The target is olivetolic acid cyclase from Cannabis sativa.

Target sequence: MAVKHLIVLKFKDEITEAQKEEFFKTYVNLVNIIPAMKDVYWGKDVTQKNKEEGYTHIVEVTFESVETIQDYIIHPAHVGFGDVYRSFWEKLLIFDYTPRK

Starting minibinder sequence: GRKEIIWHIQAYLAVLVALLGNMEGYEKELATATRLLKMANDKNITDKEVEEVKKEFVAILKKAKREHPSKDGIRNFTKLAVKALYGDDDDDDN

The predicted pose of the binder on its target:
Amino acid sequence: MAVKHLIVLKFKDEITEAQKEEFFKTYVNLVNIIPAMKDVYWGKDVTQKNKEEGYTHIVEVTFESVETIQDYIIHPAHVGFGDVYRSFWEKLLIFDYTPRK
Amino acid sequence: GRKEIIWHIQAYLAVLVALLGNMEGYEKELATATRLLKMANDKNITDKEVEEVKKEFVAILKKAKREHPSKDGIRNFTKLAVKALYGDDDDDDN
């Protein structure tokens, strides 16, 4: 059963647009290294209905199952990405769900 | 220990491959980093090969840092990699 992994994030105030682009382009390329990751999309909040919360961006990754999310979590590339880039974000919300109609 | 060094090589080389994938003019370095990652993932890697991978990996990072000093991913990478692989934190911070 496919699972969507959502990362809603707020960058620290000092992070520039060029740095945000570096962050997302590098994250997207992890799909070529971490087999569990299917499709990756990201974007900026366009309606800002909850802007008082401070979150501005979202990443969506597709996994084949909850079990394959664990494979991604422990993968060296994911851990390494976190080591390099954790100083960019102020806070994250993470949501994993199985799409329903 | 050796196991720790290999794990850090695997982690940071993977991120380097991901980062280089978006850098124009780094196609040779991307190919090298991809080969190095394959070597690091080989369970039969020798101590000689580990030293080769460490040297080539850090050389790519230092070239990229020199050529792109404002890229924070590369700067953070170089600091983390040198510390993890060699035990010294001798870059310009502090």
């Amino acid at each position: 059963m496919a699972v969507k992994h959502l990362i809603v994030l707020k960058f620290k105030d000092e992070i520039t647009e060029a740095q945000k682009e570096e962050f997302f382009k590098t994250y997207v390329n992890l799909v070529n290294i971490i087999p569990a990751m299917k499709d990756v999309y990201w974007g900026k909040d366009v309606t800002q209905k909850n802007k008082e919360e401070g979150y501005t961006h979202i990443v969506e990754v597709t996994f084949e199952s909850v079990e394959t999310i664990q494979d991604y979590i422990i993968h060296p590339a994911h851990v390494g990405f976190g080591d390099v880039y954790r100083s960019f974000w102020e806070k994250l919300l993470i949501f994993d769900y199985t799409p329903r109609k | 220990g050796r196991k720790e060094i290999i794990w850090h090589i695997q982690a940071y080389l993977a991120v380097l491959v991901a980062l280089l994938g978006n850098m124009e003019g780094y196609e040779k370095e991307l190919a090298t980093a991809t080969r190095l990652l394959k070597m690091a993932n080989d369970k039969n890697i020798t101590d000689k090969e580990v030293e080769e991978v460490k040297k080539e990996f850090v050389a790519i990072l230092k070239k990229a840092k020199r050529e792109h000093p404002s890229k924070d991913g590369i700067r953070n990478f170089t600091k983390l990699a040198v510390k993890a692989l060699y035990g010294d934190d001798d870059d310009d911070d502090n």

All structures and binding effects described here are computed, and none has been measured.

## Mutant 1

The first substitution is asparagine 22 to threonine, in the binder's first helix. The asparagine rests against target Lys25 and hydrogen-bonds to its backbone and to target Asn29. Predicted binding is essentially unchanged, so the starting design remains the baseline. Threonine keeps the packing but loses both hydrogen bonds, perhaps offset by new contacts elsewhere with target Thr26 and Val84.

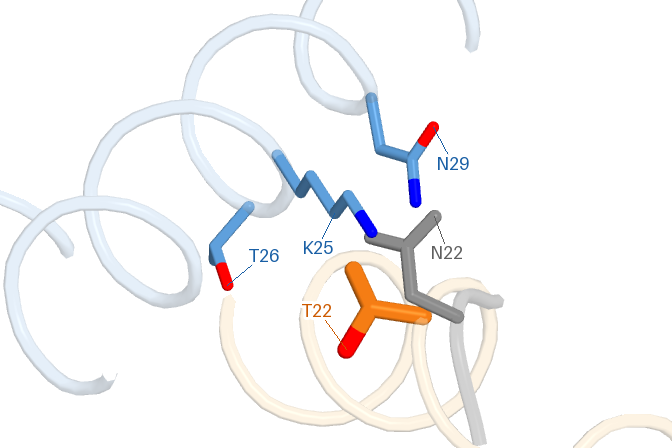
Asparagine 22 (old, gray) to threonine (new, orange), with target Lys25, Thr26 and Asn29 in blue. Here and below, any dashes link polar atoms that lie close in one sampled model; some don't hold up in repeat predictions, and the text doesn't count them.

## Mutant 2

Alanine 14 to isoleucine enlarges a first-helix residue lying against target Ile33 and Ala77. The mutant scores far below the baseline and is dropped. No reliable bound arrangement emerges, which suggests there is too little room for a branched side chain.

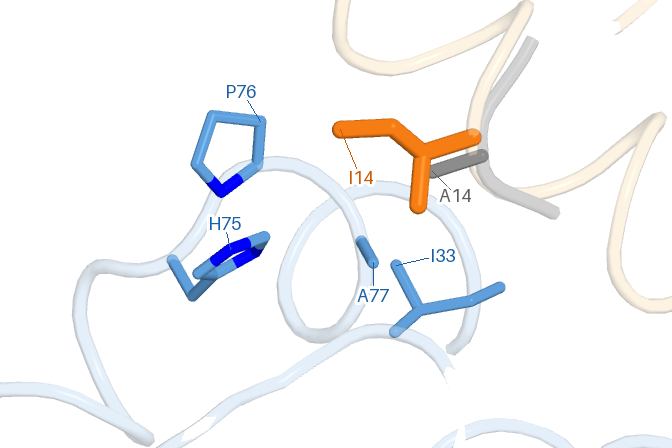
Alanine 14 to isoleucine, near target Ile33 and Ala77.

## Mutant 3

Alanine 18 to tyrosine falls one turn further on, where alanine touches target Asn29 and hydrogen-bonds to it through the backbone. This is predicted to impair binding severely, and alanine stays. The complex cannot be modelled with confidence, possibly because the ring holds the helix off the target.

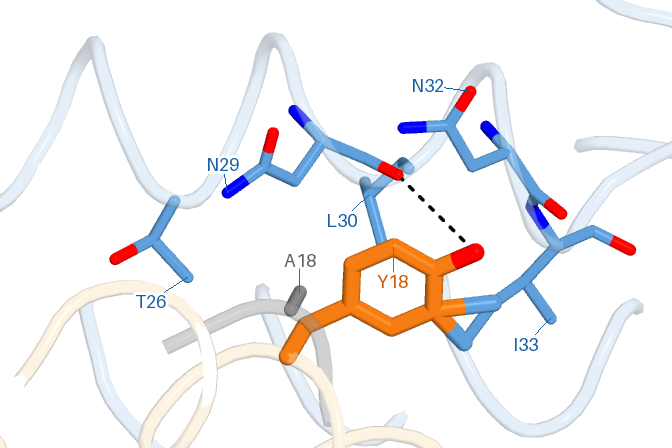
Alanine 18 to tyrosine, among target Thr26, Asn29 and Leu30.

## Mutant 4

Glycine 21 to tyrosine adds a ring where the first helix only grazes target Asn29. It scores below the baseline and is set aside. Tyrosine meets target Asn29 and Asn32, but binder Tyr12, Val15 and Ala18 lose packing against target Gly80, Phe81 and Asn29, respectively. Despite other gains, the helix may sit less well.

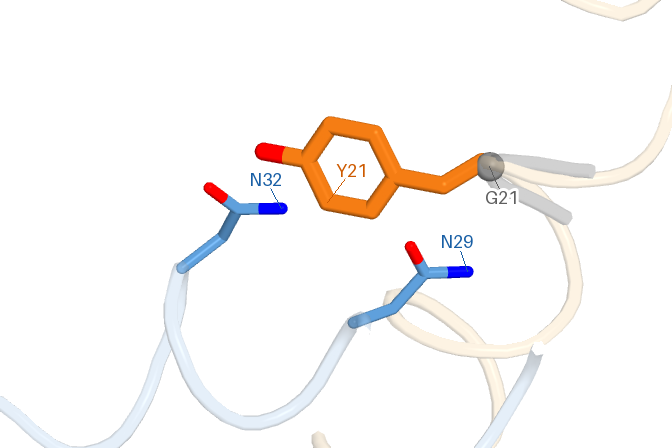
Glycine 21 to tyrosine, beside target Asn29 and Asn32.

## Mutant 5

In the fourth helix, glycine 73 to alanine alters a residue whose backbone hydrogen-bonds to target Glu22. The mutant scores level with the baseline and is not kept. Alanine reaches target Tyr85 and Phe88, but losing the Glu22 bond and the packing of binder Asp72 may cancel that gain.

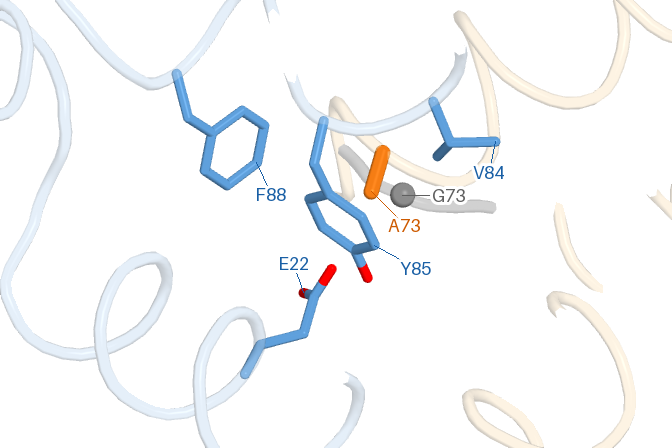
Glycine 73 to alanine, with target Glu22, Tyr85 and Phe88.

## Mutant 6

Asparagine 22 to threonine and glycine 73 to alanine now come together, replacing residues that hydrogen-bond to target Lys25, Asn29 and Glu22. The pair is predicted to improve binding greatly and becomes the baseline. Binder Thr22 lies against target Lys25 and Ala73 against target Tyr85, while binder Val15 and Ala18 gain contacts with target Val84 and Thr26. Neither substitution helps alone, so the benefit appears cooperative, perhaps because the two helices settle together.

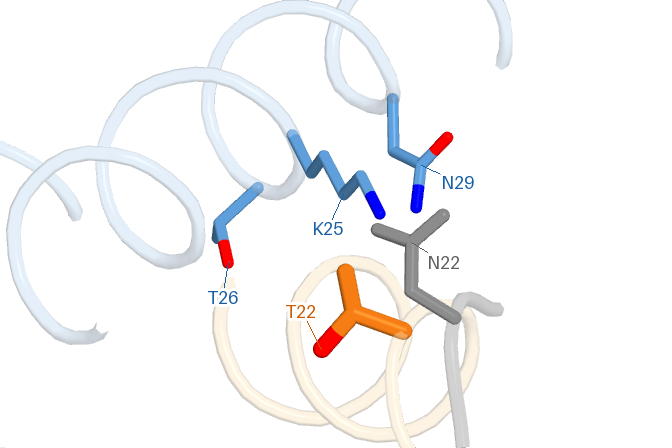
Asparagine 22 to threonine, with target Lys25, Thr26 and Asn29.

## Mutant 7

Threonine 22 to aspartate and alanine 73 to isoleucine revisit the residues touching target Lys25 and Tyr85. The prediction hardly moves, and the baseline stands. Aspartate adds a hydrogen bond to target Asn29, and isoleucine spreads over target Val84, Tyr85 and Phe88. Losses elsewhere may balance this, including the salt bridge between binder Lys71 and target Glu22.

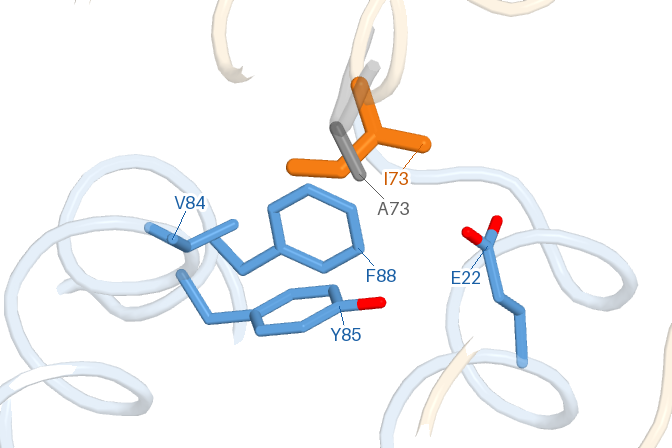
Alanine 73 to isoleucine, with target Glu22, Val84, Tyr85 and Phe88.

## Mutant 8

Glycine 21 to proline returns to the position that brushes target Asn29. It scores slightly above the baseline and is carried forward. Proline makes just as little contact, while binder Asn76 regains a hydrogen bond to the target's Val84 backbone and binder Ala18 leaves target Thr26. A stiffer backbone could account for the small gain.

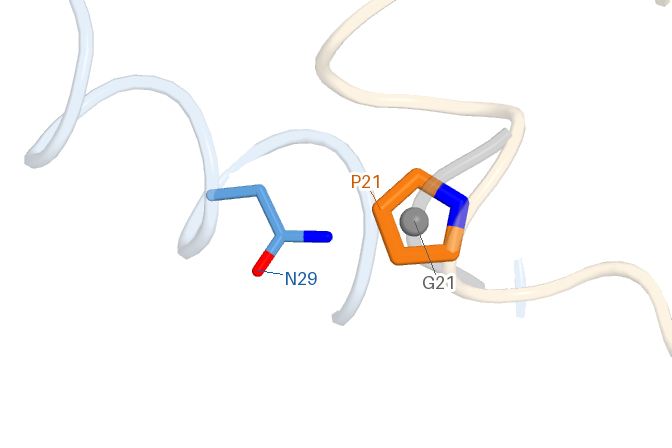
Glycine 21 to proline, near target Asn29.

## Mutant 9

Valine 50 to isoleucine, in the third helix, is paired with serine 70 to asparagine, in a loop. Neither original residue consistently touches the target. Predicted binding stays about the same, and neither substitution is kept. The replacements also lack steady contacts, which probably explains the result.

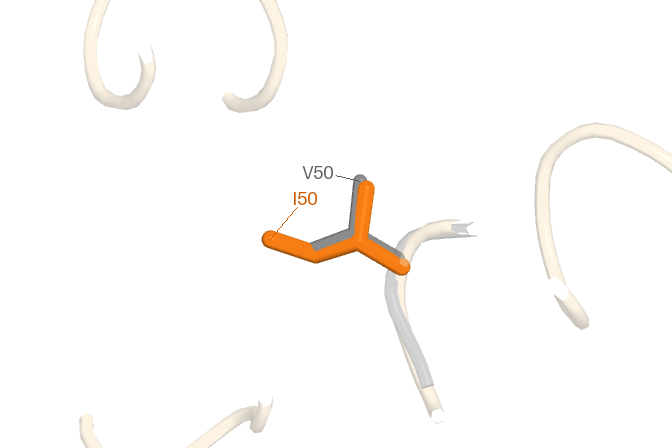
Valine 50 to isoleucine, with no target residue close enough to draw.

## Mutant 10

Alanine 14 to glycine accompanies aspartate 72 to leucine. The alanine contacts target Ile33 and Ala77, while the fourth-helix aspartate now hydrogen-bonds to target Gln19 and touches Phe88. Together they are predicted to improve binding slightly, and both enter the baseline. Glycine keeps little contact, and leucine retains Phe88 without the hydrogen bond. A nonpolar neighbour may suit that ring better, but neither substitution is tested alone.

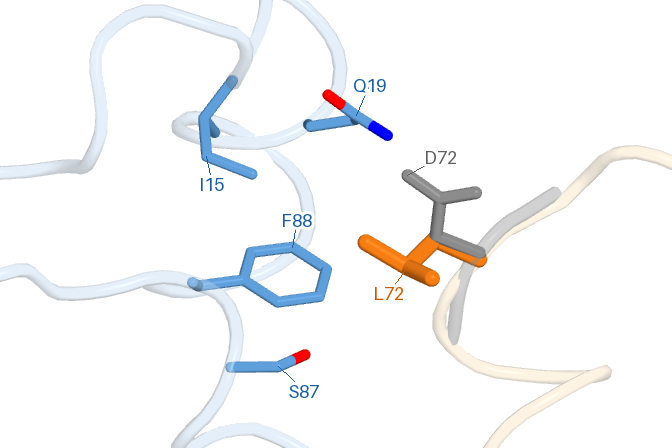
Aspartate 72 to leucine, with target Ile15, Gln19 and Phe88.

## Mutant 11

Valine 15 to leucine and valine 17 to tyrosine enlarge two first-helix residues. The former sits on target Gly80, Phe81 and Val84, the latter on target Ile33. This mutant scores below the baseline, so both valines stay. The partners are unchanged and do not explain the drop, though crowding at either site is plausible.

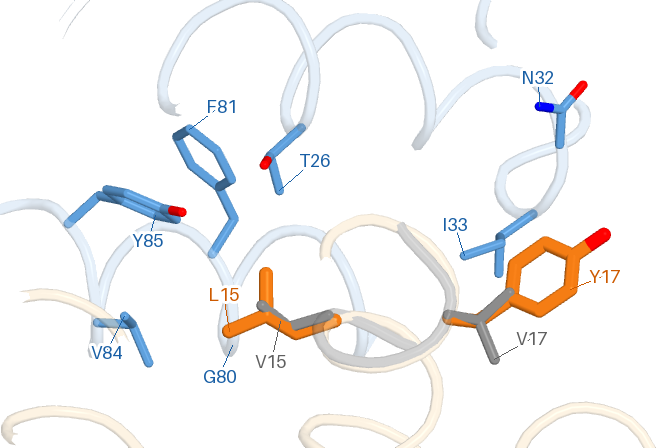
Valine 15 to leucine and valine 17 to tyrosine, with target Ile33, Gly80, Phe81 and Val84.

## Mutant 12

Tryptophan 7 to phenylalanine comes with lysine 71 to serine. The first-helix tryptophan covers target Pro76 and Val79, and the loop lysine forms a salt bridge with target Glu22. No clear change in binding is predicted, and the baseline holds. Phenylalanine keeps both contacts while serine scarcely reaches Glu22, suggesting that the salt bridge is dispensable here.

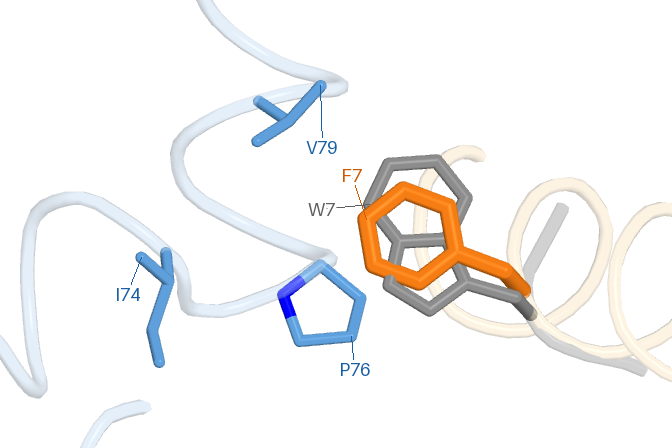
Tryptophan 7 to phenylalanine, near target Pro76 and Val79.

## Mutant 13

Tryptophan 7 to leucine removes the aromatic ring over target Pro76 and Val79. It scores about even with the baseline and is not adopted. Leucine only skims Pro76, so the tryptophan's packing seems to contribute little.

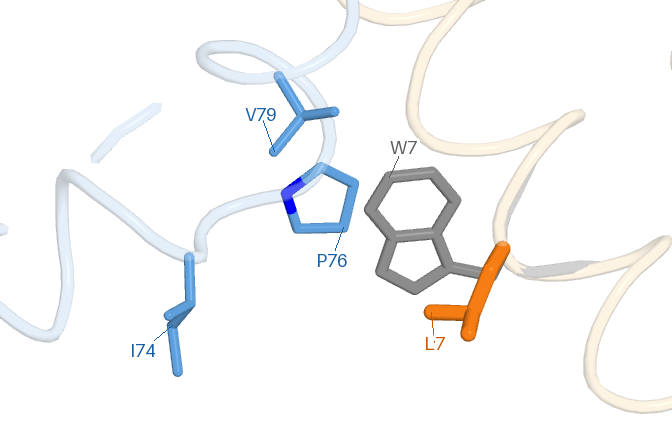
Tryptophan 7 to leucine, near target Pro76 and Val79.

## Mutant 14

Leucine 80 to threonine shortens a fourth-helix side chain resting on target Asp83 and Val84. Predicted binding holds steady, and leucine remains. Threonine keeps only a faint contact with Asp83, while binder Leu37 picks up target Ile33. The lost packing may be minor or compensated.

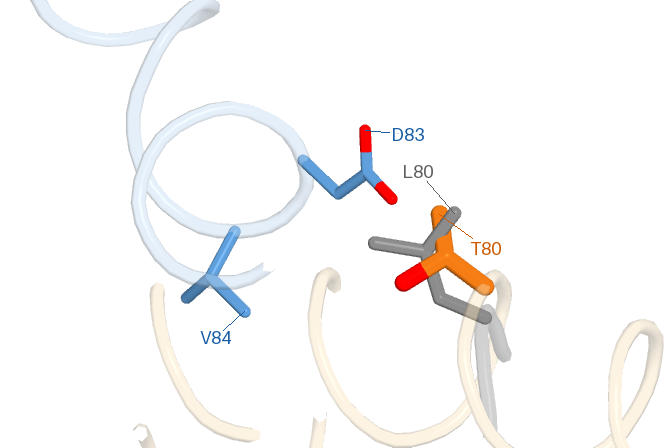
Leucine 80 to threonine, beside target Asp83 and Val84.

## Mutant 15

Phenylalanine 77 to leucine changes another fourth-helix contact with target Val84. The substitution is predicted to improve binding and joins the baseline. Leucine touches the same valine, and binder Ala18 loses target Thr26, so the contacts offer no explanation. A smaller, aliphatic side chain may simply fit more comfortably.

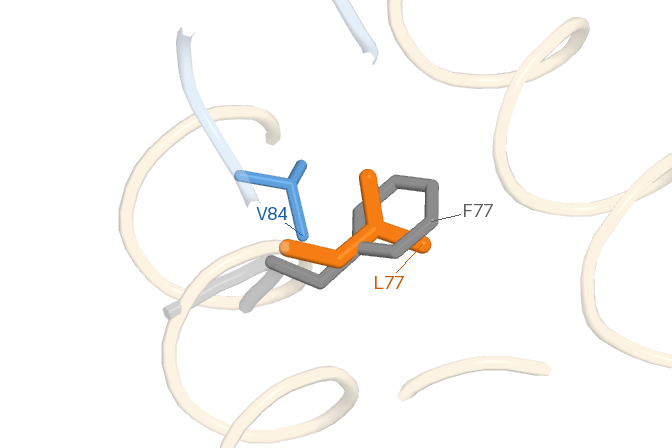
Phenylalanine 77 to leucine, beside target Val84.

## Mutant 16

Tryptophan 7 to tyrosine is combined with aspartate 91 to glutamate. The tryptophan lies over target Pro76 and Val79, whereas the loop aspartate has no lasting target contact. The pair scores on a par with the baseline and is left behind. Tyrosine keeps only Pro76 and glutamate finds no partner, again suggesting that position 7 is permissive.

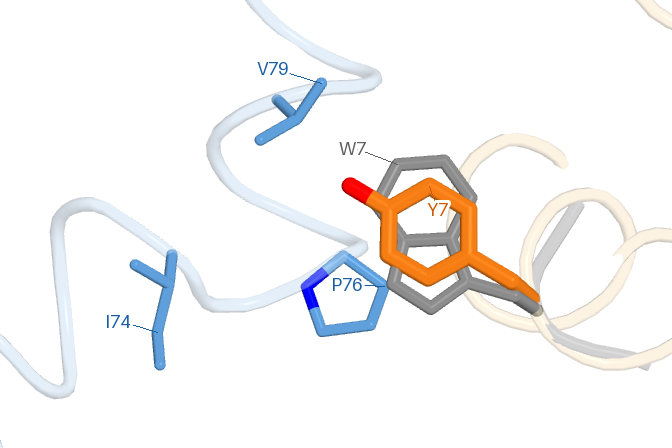
Tryptophan 7 to tyrosine, near target Pro76 and Val79.

## Mutant 17

Leucine 37 to phenylalanine, in the second helix, joins asparagine 76 to glutamate, in the fourth. The leucine touches target Ile33, while the asparagine meets target Val84 and hydrogen-bonds to its backbone and to Ser87. Predicted binding is similar, and neither is retained. Both replacements keep the packing, but the hydrogen bonds vanish. Either those bonds add little or the phenylalanine compensates.

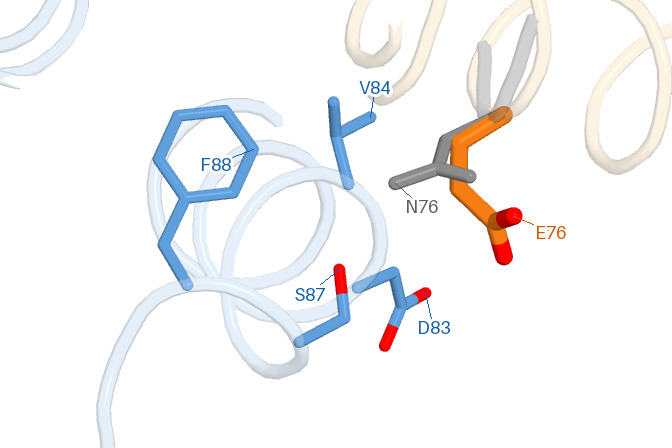
Asparagine 76 to glutamate, with target Val84 and Ser87.

## Mutant 18

Tryptophan 7 to valine and alanine 11 to tyrosine move bulk one turn along the first helix. Both original residues touch target Pro76, and the tryptophan also reaches Val79. The mutant scores close to the baseline, which stays. Valine loses steady contact while tyrosine covers both target residues, apparently taking over the tryptophan's role.

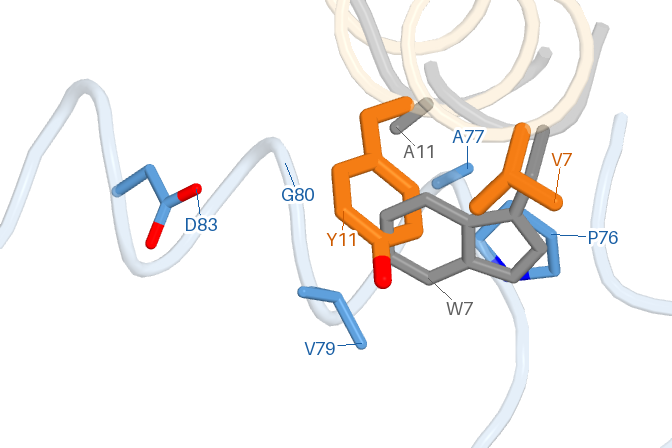
Tryptophan 7 to valine and alanine 11 to tyrosine, with target Pro76 and Val79.

## Mutant 19

Leucine 77 to isoleucine reshapes the side chain against target Val84. The predicted effect is negligible, and leucine is kept. Isoleucine holds the same contact, and binder Ala18 regains target Thr26. Either aliphatic shape seems to fit.

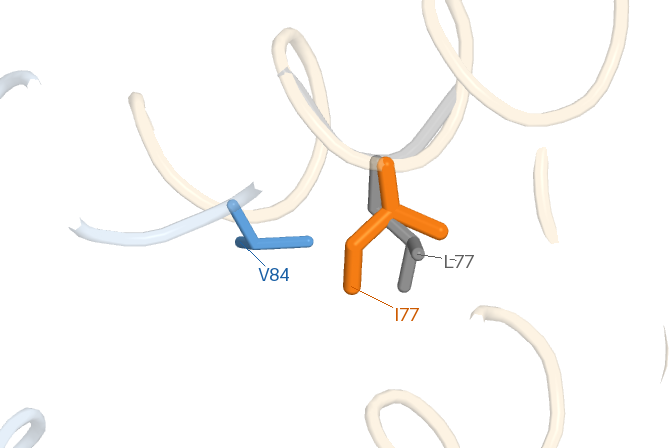
Leucine 77 to isoleucine, beside target Val84.

## The resulting design

The best design overall is mutant 15, which scores far above the start and has a confidently modelled interface. It carries Gly14, Pro21, Thr22, Leu72, Ala73 and Leu77.

Final sequence: GRKEIIWHIQAYLGVLVALLPTMEGYEKELATATRLLKMANDKNITDKEVEEVKKEFVAILKKAKREHPSKLAIRNLTKLAVKALYGDDDDDDN

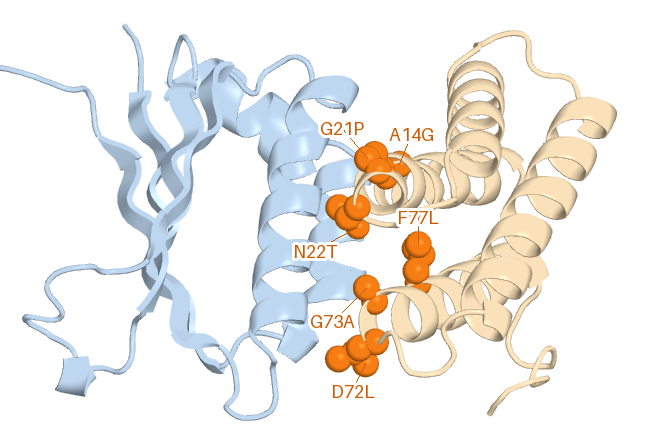
The final complex, with the target pale blue, the binder pale orange and side chains that differ from the start as orange spheres.

## What the target wants

The predictions favor a largely nonpolar interface carried by the binder's first and fourth helices. Binder Val15, Asn76, Leu77 and Leu80 gather around target Val84, while binder Leu72 and Ala73 meet target Phe88 and Tyr85. Binder Val17 and Leu37 cover target Ile33. Binder Tyr12 and the Ala18 backbone hydrogen-bond to target Asp83 and Asn29, though Tyr12 is never varied.

The largest predicted gain comes from pairing threonine at binder position 22 with alanine at 73, and aspartate with isoleucine does about as well. Position 77 favors leucine or isoleucine over phenylalanine. Proline at 21 helps slightly, as does glycine at 14 together with leucine at 72. Positions 7 and 80 tolerate the changes tried.

The predictions chiefly disfavor added bulk along the first helix from position 14 to 21. They call for small residues at 14 and 18, where isoleucine and tyrosine respectively cost the most, and for avoiding both tyrosine at 21 and the combination of leucine at 15 with tyrosine at 17.